Biochemist: This site on a cupin domain protein from Actinomycetota is mostly β-strands lined with valine and isoleucine. How does a helical binder get a specific hold on a greasy surface with so few polar side chains? The starting design is an 88-residue minibinder.

Target: MSTARAIVAIDDPHIRVTTWTFEQAGDSTDPHRHEYDYVVIPVTGGTFTVIDAEGDTREMTQHAASPYRGTAGTDHDVVSSSEASVVFVEVELKG

Starting binder: MSSAEREIAELEERVEKLAQMPTIIAAAKATAKEGSELGASTYAAAYRRAVKDYEELARDLKANGSPEARELLEEAKEIFERVERVYQ

Folding the sequences together gives this model.
């Protein structure tokens, strides 16, 4: 299993926009804590296992073009369970 | 690494960053069609950023002039054509 590829396309005083690519099942963001509120915009859609800071897991399904928000302080590892490549865009809101 | 190699590496990173813009614009456009204000604002901002970044990158690649920079310039042009297509 390897780390998903993150490429920061925009980083200014107000927002940071990152593309995340998970090429295969088991690719993960690695554990991380969100400094800012954020929005995820799925590109492909896909399925994930999300592991929180306590080690508890949940399943998450993204649907293409169906965004959802996350809260600053969220601490998790996001692991693709999709066999196909998965891509989403993450927009962090710096205030 | 020599300063010439560092300059090419930095230009390559700028091309890789630009290469994300078609994906970002397309995703934001799709969410804007669903009525999202974030989608609409991200769509416009991403396009303006892609235009600015492309113009600066193309200028710097032309100024470098090396064979590596010429290849990168052709890649950047193809990426920007994709930006224009997704923005429409």
């Amino acid at each position: 299993m390897s780390t998903a590829r993150a490429i920061v396309a925009i980083d200014d005083p107000h927002i940071r926009v990152t593309t995340w690519t998970f090429e295969q099942a088991g690719d993960s963001t690695d554990p991380h804590r969100h400094e800012y509120d954020y929005v995820v915009i799925p590109v492909t859609g896909g399925t994930f296992t999300v592991i929180d800071a306590e080690g508890d897991t949940r399943e998450m399904t993204q649907h293409a073009a169906s965004p959802y928000r996350g809260t600053a302080g969220t601490d998790h590892d996001v692991v693709s369970s999709s066999e196909a490549s998965v891509v989403f865009v993450e927009v962090e809101l710096k205030g | 690494m020599s300063s010439a190699e560092r300059e090419i590496a930095e230009l390559e990173e700028r091309v890789e960053k630009l290469a994300q813009m078609p994906t970002i614009i397309a995703a934001a456009k799709a969410t804007a069609k669903e009525g999202s204000e974030l989608g609409a604002s991200t769509y416009a901002a991403a396009y303006r950023r892609a235009v600015k970044d492309y113009e600066e990158l193309a200028r710097d690649l032309k100024a470098n002039g090396s064979p590596e920079a010429r290849e990168l310039l052709e890649e950047a042009k193809e990426i920007f054509e994709r930006v224009e297509r997704v923005y429409q």

Structural biologist: It has to match the shape of that surface without stranding polar groups away from water. All structures and binding outcomes here are computed, not measured. Each trial alters the template, meaning the best design so far.

Biochemist: What's the likely effect of T31W?

Structural biologist: Likely a gain in binding, so the swap enters the template. Thr31, on the binder's first helix, rests against target loop residues Ala65 and Pro67. Tryptophan keeps Pro67, leaves Ala65 and reaches the target's strands at Val39, Ile41 and Val91. Some neighbouring contacts come and go, but the benefit probably lies in the broad indole ring covering more nonpolar surface.

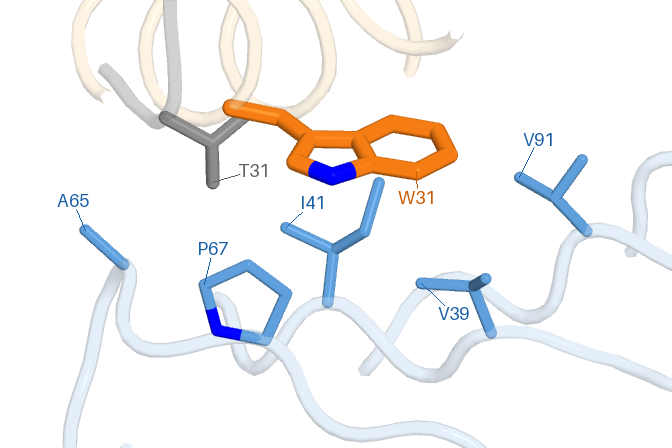
T31W, with the old side chain in gray, the new one in orange, and target residues Val39, Ile41, Ala65, Pro67 and Val91 in blue. Throughout, dashed lines are the polar contacts of just the one model drawn; the text goes by what most predictions agree on, which may be fewer bonds.

Biochemist: Does E34Q weaken or strengthen the binder's grip?

Structural biologist: It strengthens the predicted grip greatly and is carried forward. On the first helix, Glu34 leans on the target's Pro67, whereas glutamine hydrogen-bonds to the target backbone at Ala65. An amide can donate a hydrogen bond to a backbone carbonyl and a charged carboxylate cannot, which may explain why so small a change matters.

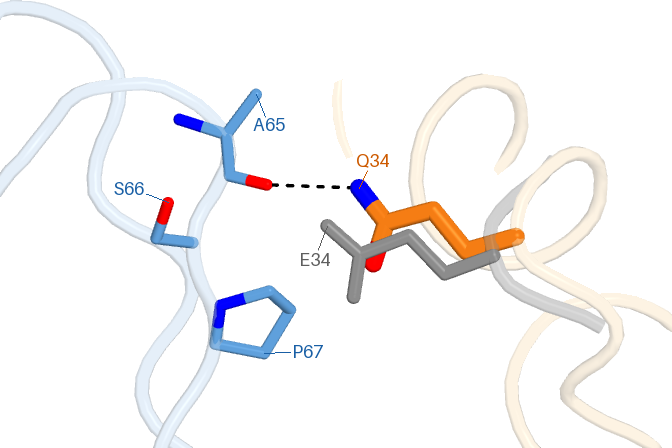
E34Q beside target residues Ala65, Ser66 and Pro67.

Biochemist: Would you expect A28F with T42L to help the binder engage the target?

Structural biologist: Yes, the pair should help, and both join the template. The binder's Ala28 only grazes target Ile41, while phenylalanine spreads over Val17, Ile41 and Val91. Position 42, on the second helix, stays peripheral: threonine brushes target Val91, and leucine brushes Ile15 as well. The ring looks like the larger contribution, but this trial cannot separate the swaps.

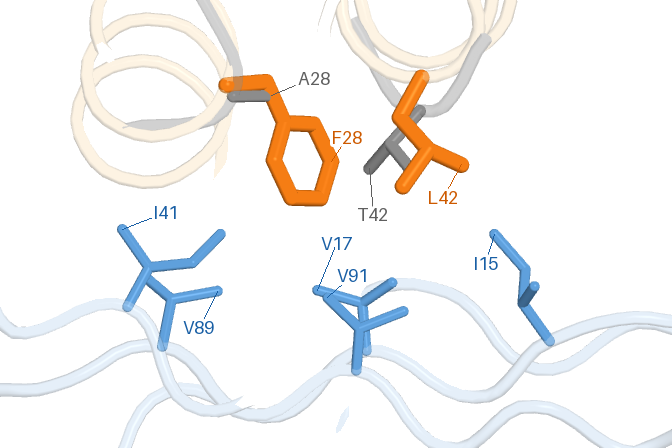
A28F and T42L with target residues Ile15, Val17, Ile41, Val89 and Val91.

Biochemist: How does binding shift, if at all, with Q20H?

Structural biologist: It shifts downward in the prediction, so the template keeps Gln20. This first-helix residue lies against target Ile7, Ala9 and Thr19 and hydrogen-bonds to Thr19. Histidine preserves that bond but loses Ala9. Perhaps a rigid ring follows the surface less well than flexible glutamine.

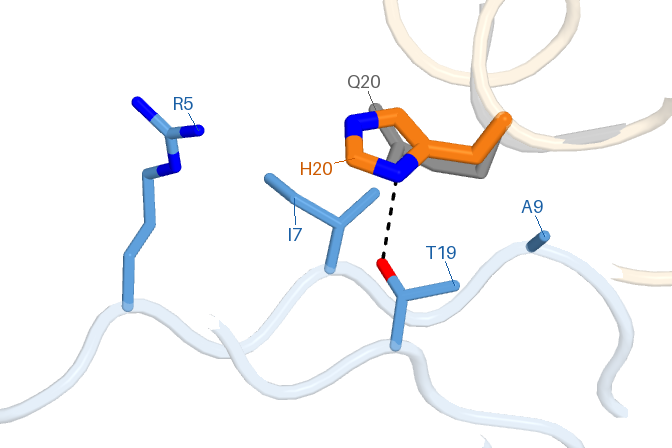
Q20H with target residues Arg5, Ile7, Ala9 and Thr19.

Biochemist: What's the likely effect of Q20Y?

Structural biologist: Likely a large loss in binding. The variant cannot be placed reliably on the target, so there are no new contacts to read. Tyrosine is bulkier than histidine, and both results fit the idea that rings suit this position poorly.

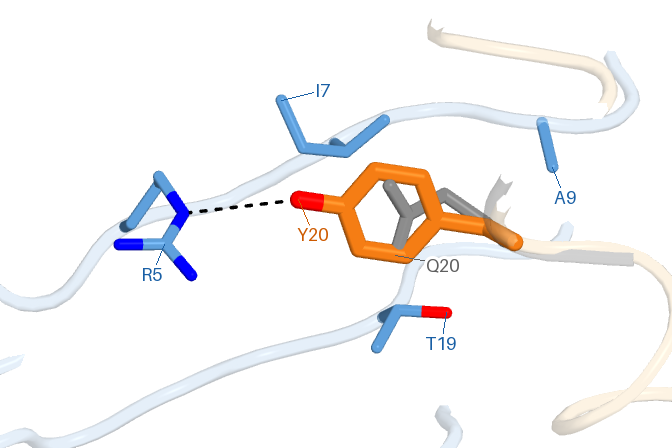
Q20Y near target residues Arg5, Ile7, Ala9 and Thr19.

Biochemist: Do A30L and Q34A together weaken or strengthen the grip?

Structural biologist: They weaken the modelled grip. The binder's Leu30 settles against target Ala65, which alanine hardly reached, but its Ala34 loses the backbone hydrogen bond and makes no lasting contact. The added nonpolar contact may not repay the lost bond, though neither swap is tested alone.

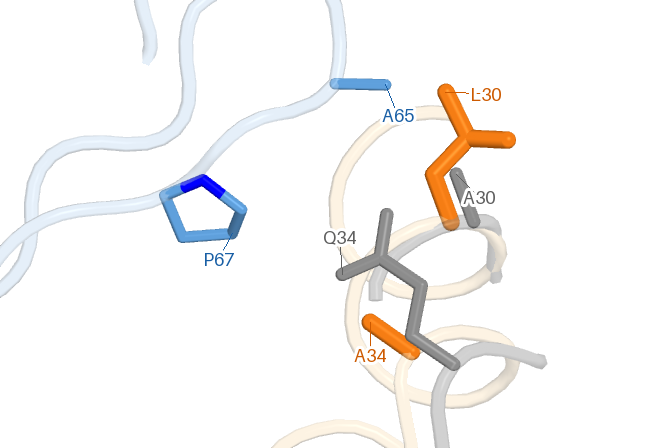
A30L and Q34A beside target residues Ala65 and Pro67.

Biochemist: Would you expect T23L with F28I to help engagement?

Structural biologist: No, they should hinder it severely. Binder position 23 meets the target's loop residue Val43 as either threonine or leucine. At position 28, isoleucine merely skims target Ile41 and loses Val17 and Val91, although the binder's Leu42 moves against target Ile15. Losing the ring's reach is a plausible cause, but Leu23 could share the blame.

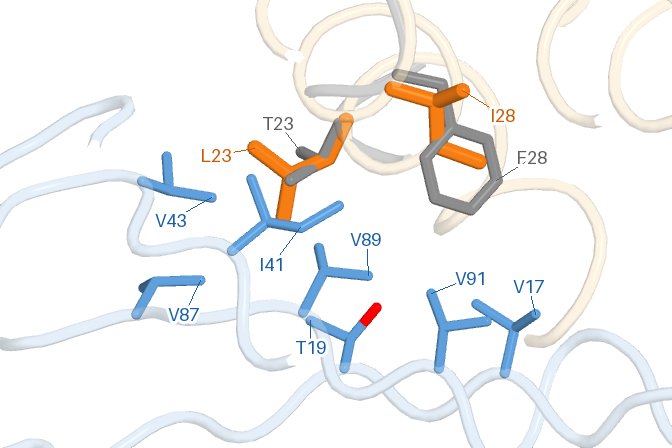
T23L and F28I with target residues including Val17, Ile41, Val43 and Val91.

Biochemist: How does binding shift with I24T plus F28W?

Structural biologist: Predicted binding shifts sharply downward, and no trustworthy arrangement of the complex emerges. In the template, Ile24 covers target Val17, Thr19 and Val89, one helical turn from Phe28. Threonine would bring a hydroxyl into this largely nonpolar patch, and tryptophan might crowd it. Either or both could be responsible.

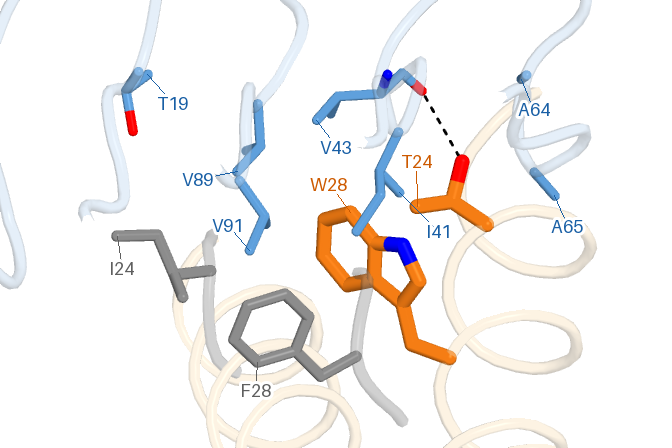
I24T and F28W with target residues including Thr19, Ile41, Val89 and Val91.

Biochemist: What is R49Y likely to do?

Structural biologist: It likely costs binding. Arg49, on the binder's second helix, lies against target Ile10. Tyrosine retains that contact and adds a hydrogen bond to the target backbone at Ala9. Elsewhere, binder Leu42 gains target Val91 while binder Ala27 loses target Val89. These contacts don't readily explain the decline.

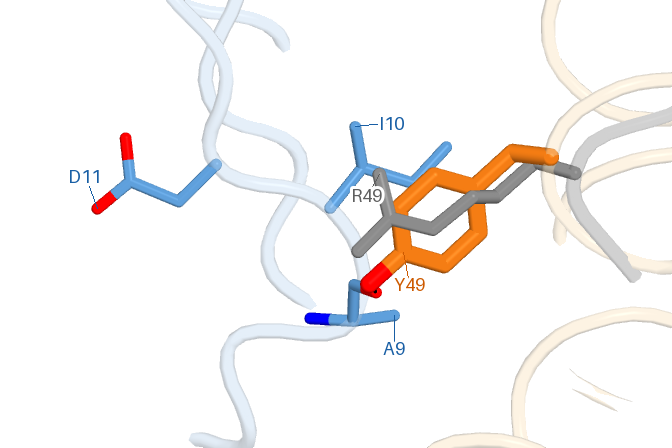
R49Y beside target residues Ala9, Ile10 and Asp11.

Biochemist: Does A27W weaken or strengthen the grip?

Structural biologist: It is predicted to weaken it greatly, leaving the binder's placement uncertain. The template's Ala27 faces target Ile41 and Val89 from the first helix. If a methyl group already spans that gap, an indole probably cannot fit without pushing the helix away.

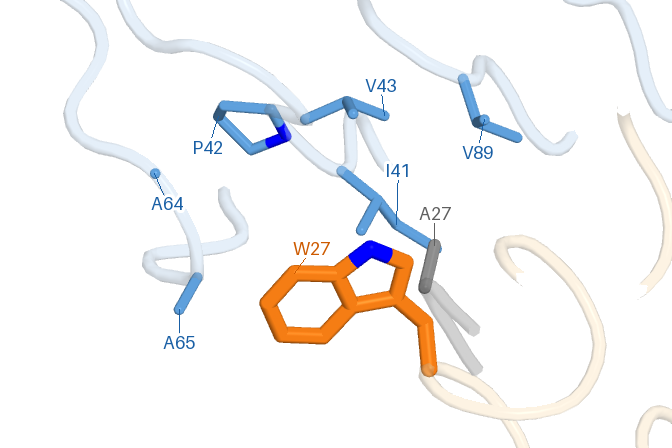
A27W with target residues including Ile41, Val43 and Val89.

Biochemist: Would you expect L38M to help the binder engage?

Structural biologist: No, predicted engagement seems unaffected, and the template keeps Leu38. From the second helix, leucine just reaches target Leu93, while methionine makes fuller contact. Binder Phe28 and Leu42 also pick up target Val89 and Val91, respectively. Methionine's flexibility may offset the closer fit; extra contacts need not mean a better design.

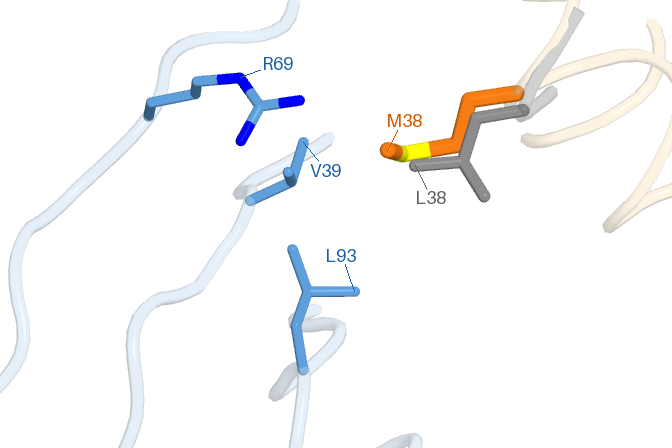
L38M near target residues Val39, Arg69 and Leu93.

Biochemist: How does binding shift, if at all, with F28S and W31K?

Structural biologist: It shifts far downward in the prediction, with no dependable bound structure. The template's Phe28 and Trp31 together cover target Val17, Val39, Ile41, Pro67 and Val91. Serine is small and polar and lysine is charged, so the pair presumably gives up much of that hydrophobic cover.

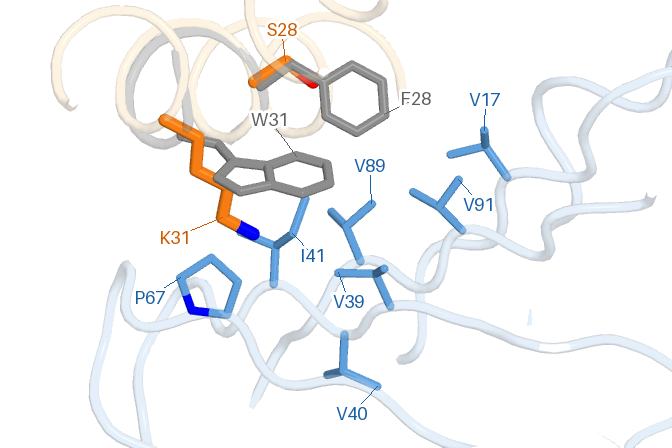
F28S and W31K laid onto the earlier design's pose, with target residues including Val17, Val39, Ile41, Pro67 and Val91.

Biochemist: What's the likely effect of A27V?

Structural biologist: Likely a large loss in binding. Valine keeps target Ile41 and Val89 and even adds Val43. However, target Thr19 loses both its hydrogen bond to binder Gln20 and its contact with binder Ile24. Taken with the tryptophan result, this suggests that even modest bulk at position 27 disturbs how the helix sits.

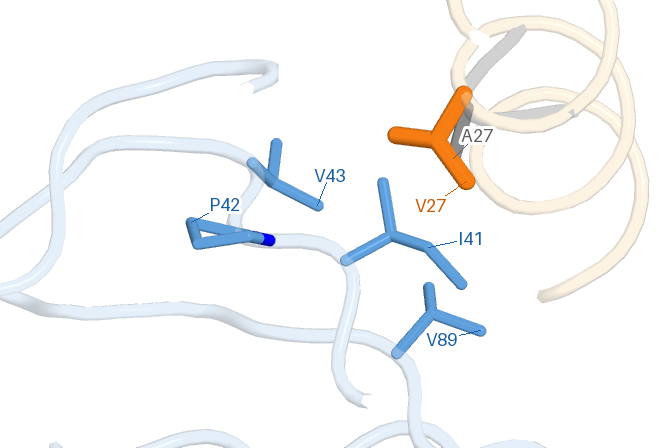
A27V with target residues Ile41, Pro42, Val43 and Val89.

Biochemist: Do E16I and R49N weaken or strengthen the grip?

Structural biologist: They weaken the computed grip considerably. Binder position 16, on the first helix, still meets target Ile7, and position 49 still meets target Ile10. The contacts offer no clear explanation, and the effect can't be assigned to either swap.

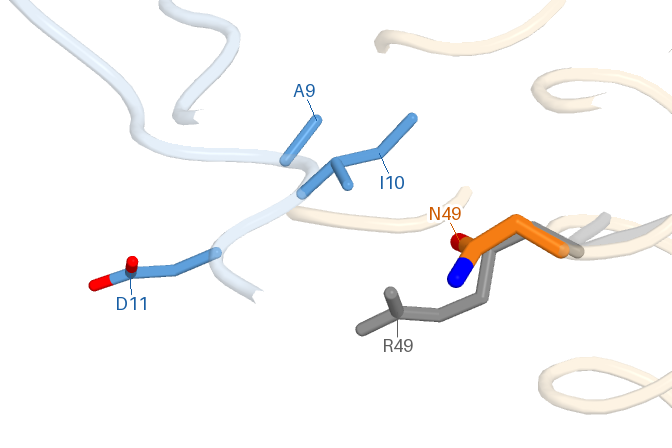
The R49N swap beside target residues Ala9, Ile10 and Asp11.

Biochemist: Would you expect M21D with A27Y to help engagement?

Structural biologist: No, they should hinder it badly, and the prediction finds no convincing way to seat the binder. Its Met21 normally lies against target Ile10, where aspartate would put a charge beside a hydrocarbon. Tyrosine adds bulk at the apparently tight position 27. Both are plausible liabilities.

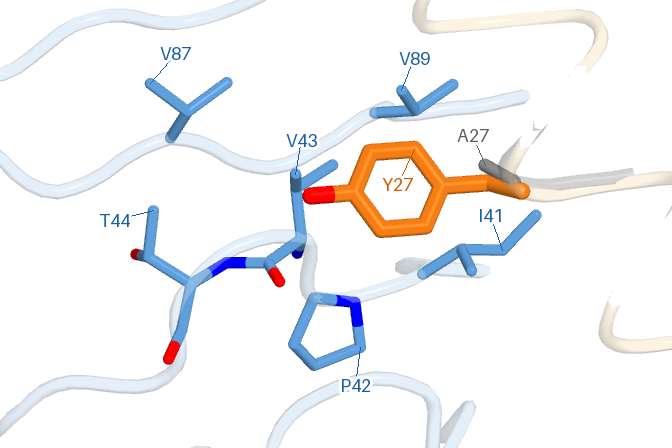
The A27Y swap laid onto the earlier design's pose, with target residues including Ile41, Val43 and Val89.

Biochemist: Which way does binding shift with M21W?

Structural biologist: Steeply downward, as modelled. Tryptophan keeps target Ile10 and adds Ala9, but binder Gln20 loses that same alanine and binder Ile24 loses target Val89. The larger ring seems to gain its contact at its neighbours' expense.

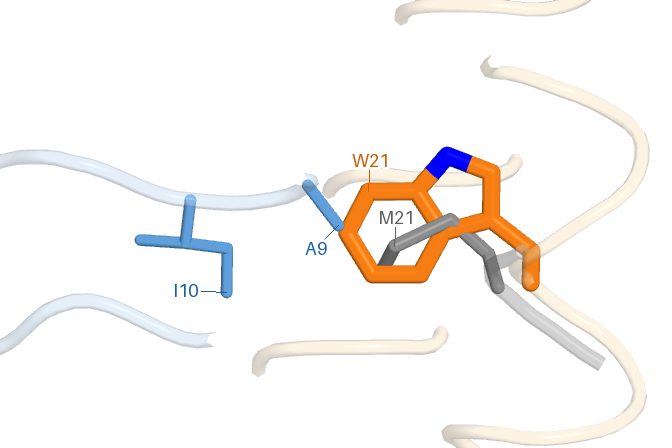
M21W beside target residues Ala9 and Ile10.

Biochemist: What's the likely effect of K17N with R49L?

Structural biologist: Likely a large loss in binding, with a complex too uncertain to interpret. The template's Lys17, on the first helix, only skirts target Ile7, Val8 and Ala9, while its Arg49 contacts target Ile10. Both swaps remove a long, positively charged side chain, but the contacts don't establish why that would matter.

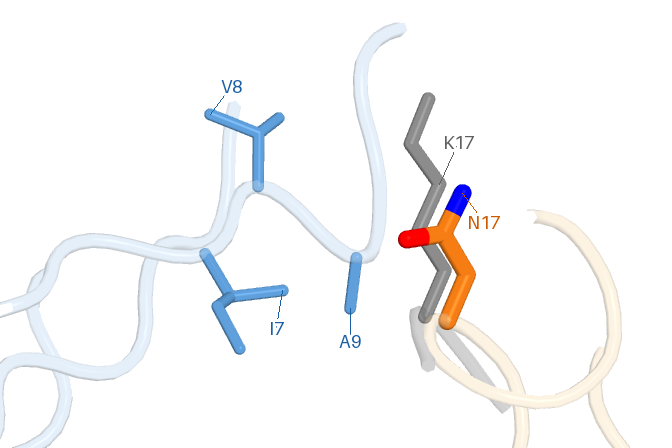
The K17N swap near target residues Ile7, Val8 and Ala9.

Biochemist: Do K17M and L42Q weaken or strengthen the grip?

Structural biologist: They are expected to weaken it greatly. Binder Met17 stays at the fringe of target Val8 and Ala9 and no longer reaches Ile7. Binder Gln42 presses against target Ile15, which leucine only brushed, and binder Gln20 loses its snug fit against target Thr19. An amide beside isoleucine may be costly, though the swaps can't be judged separately.

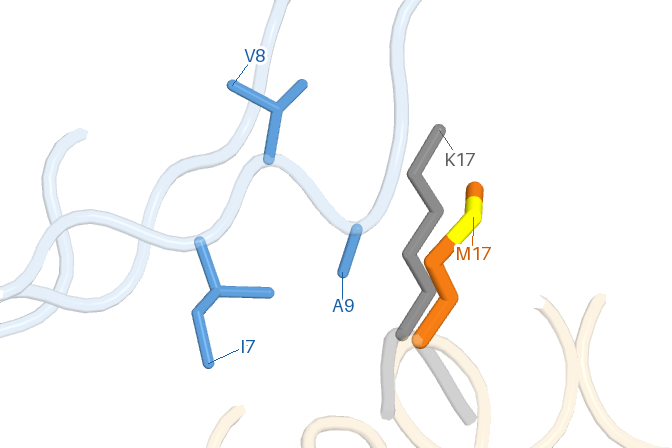
The K17M swap near target residues Ile7, Val8 and Ala9.

Biochemist: Which design ranks best overall?

Structural biologist: The template carrying A28F, T31W, E34Q and T42L. Its predicted binding is far better than the starting design's, and its interface is modelled with confidence.

Best binder: MSSAEREIAELEERVEKLAQMPTIIAAFKAWAKQGSELGASLYAAAYRRAVKDYEELARDLKANGSPEARELLEEAKEIFERVERVYQ

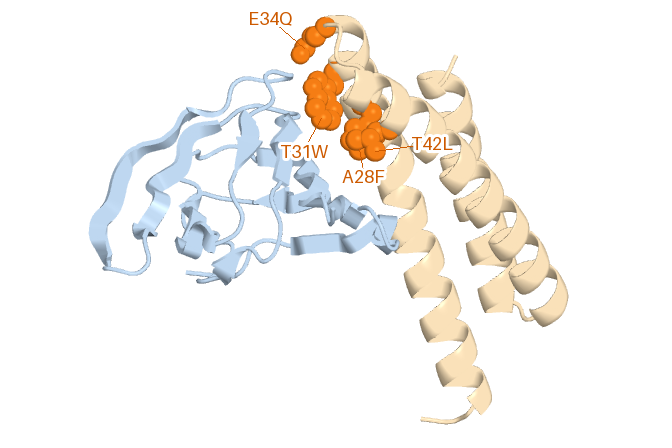
The whole final complex, with the target in pale blue, the binder in pale orange and the side chains that differ from the start as orange spheres.

Biochemist: So what does this target want from a binder?

Structural biologist: The predictions favor a helix that lays a fitted hydrophobic face across the strands. On the binder, that means aliphatic Ile24, small Ala27, and aromatic Phe28 and Trp31, together covering the target patch around Val17, Val39, Ile41, Val89 and Val91. Neutral amides flank that face, with binder Gln20 bonding to target Thr19 and binder Gln34 to the target backbone at Ala65. The binder's Met21 and Arg49 are best kept against target Ile10, while its Glu16 and Thr23 complete the interface at target Ile7 and Val43. The support for positions 16, 23, 24 and 28 comes only from contacts and paired swaps.

The predictions disfavor enlarging binder position 27, putting rings at 20, 21 or 49, and making the hydrophobic face polar. They favor added bulk only where there seems to be room for it, as at 28 and 31.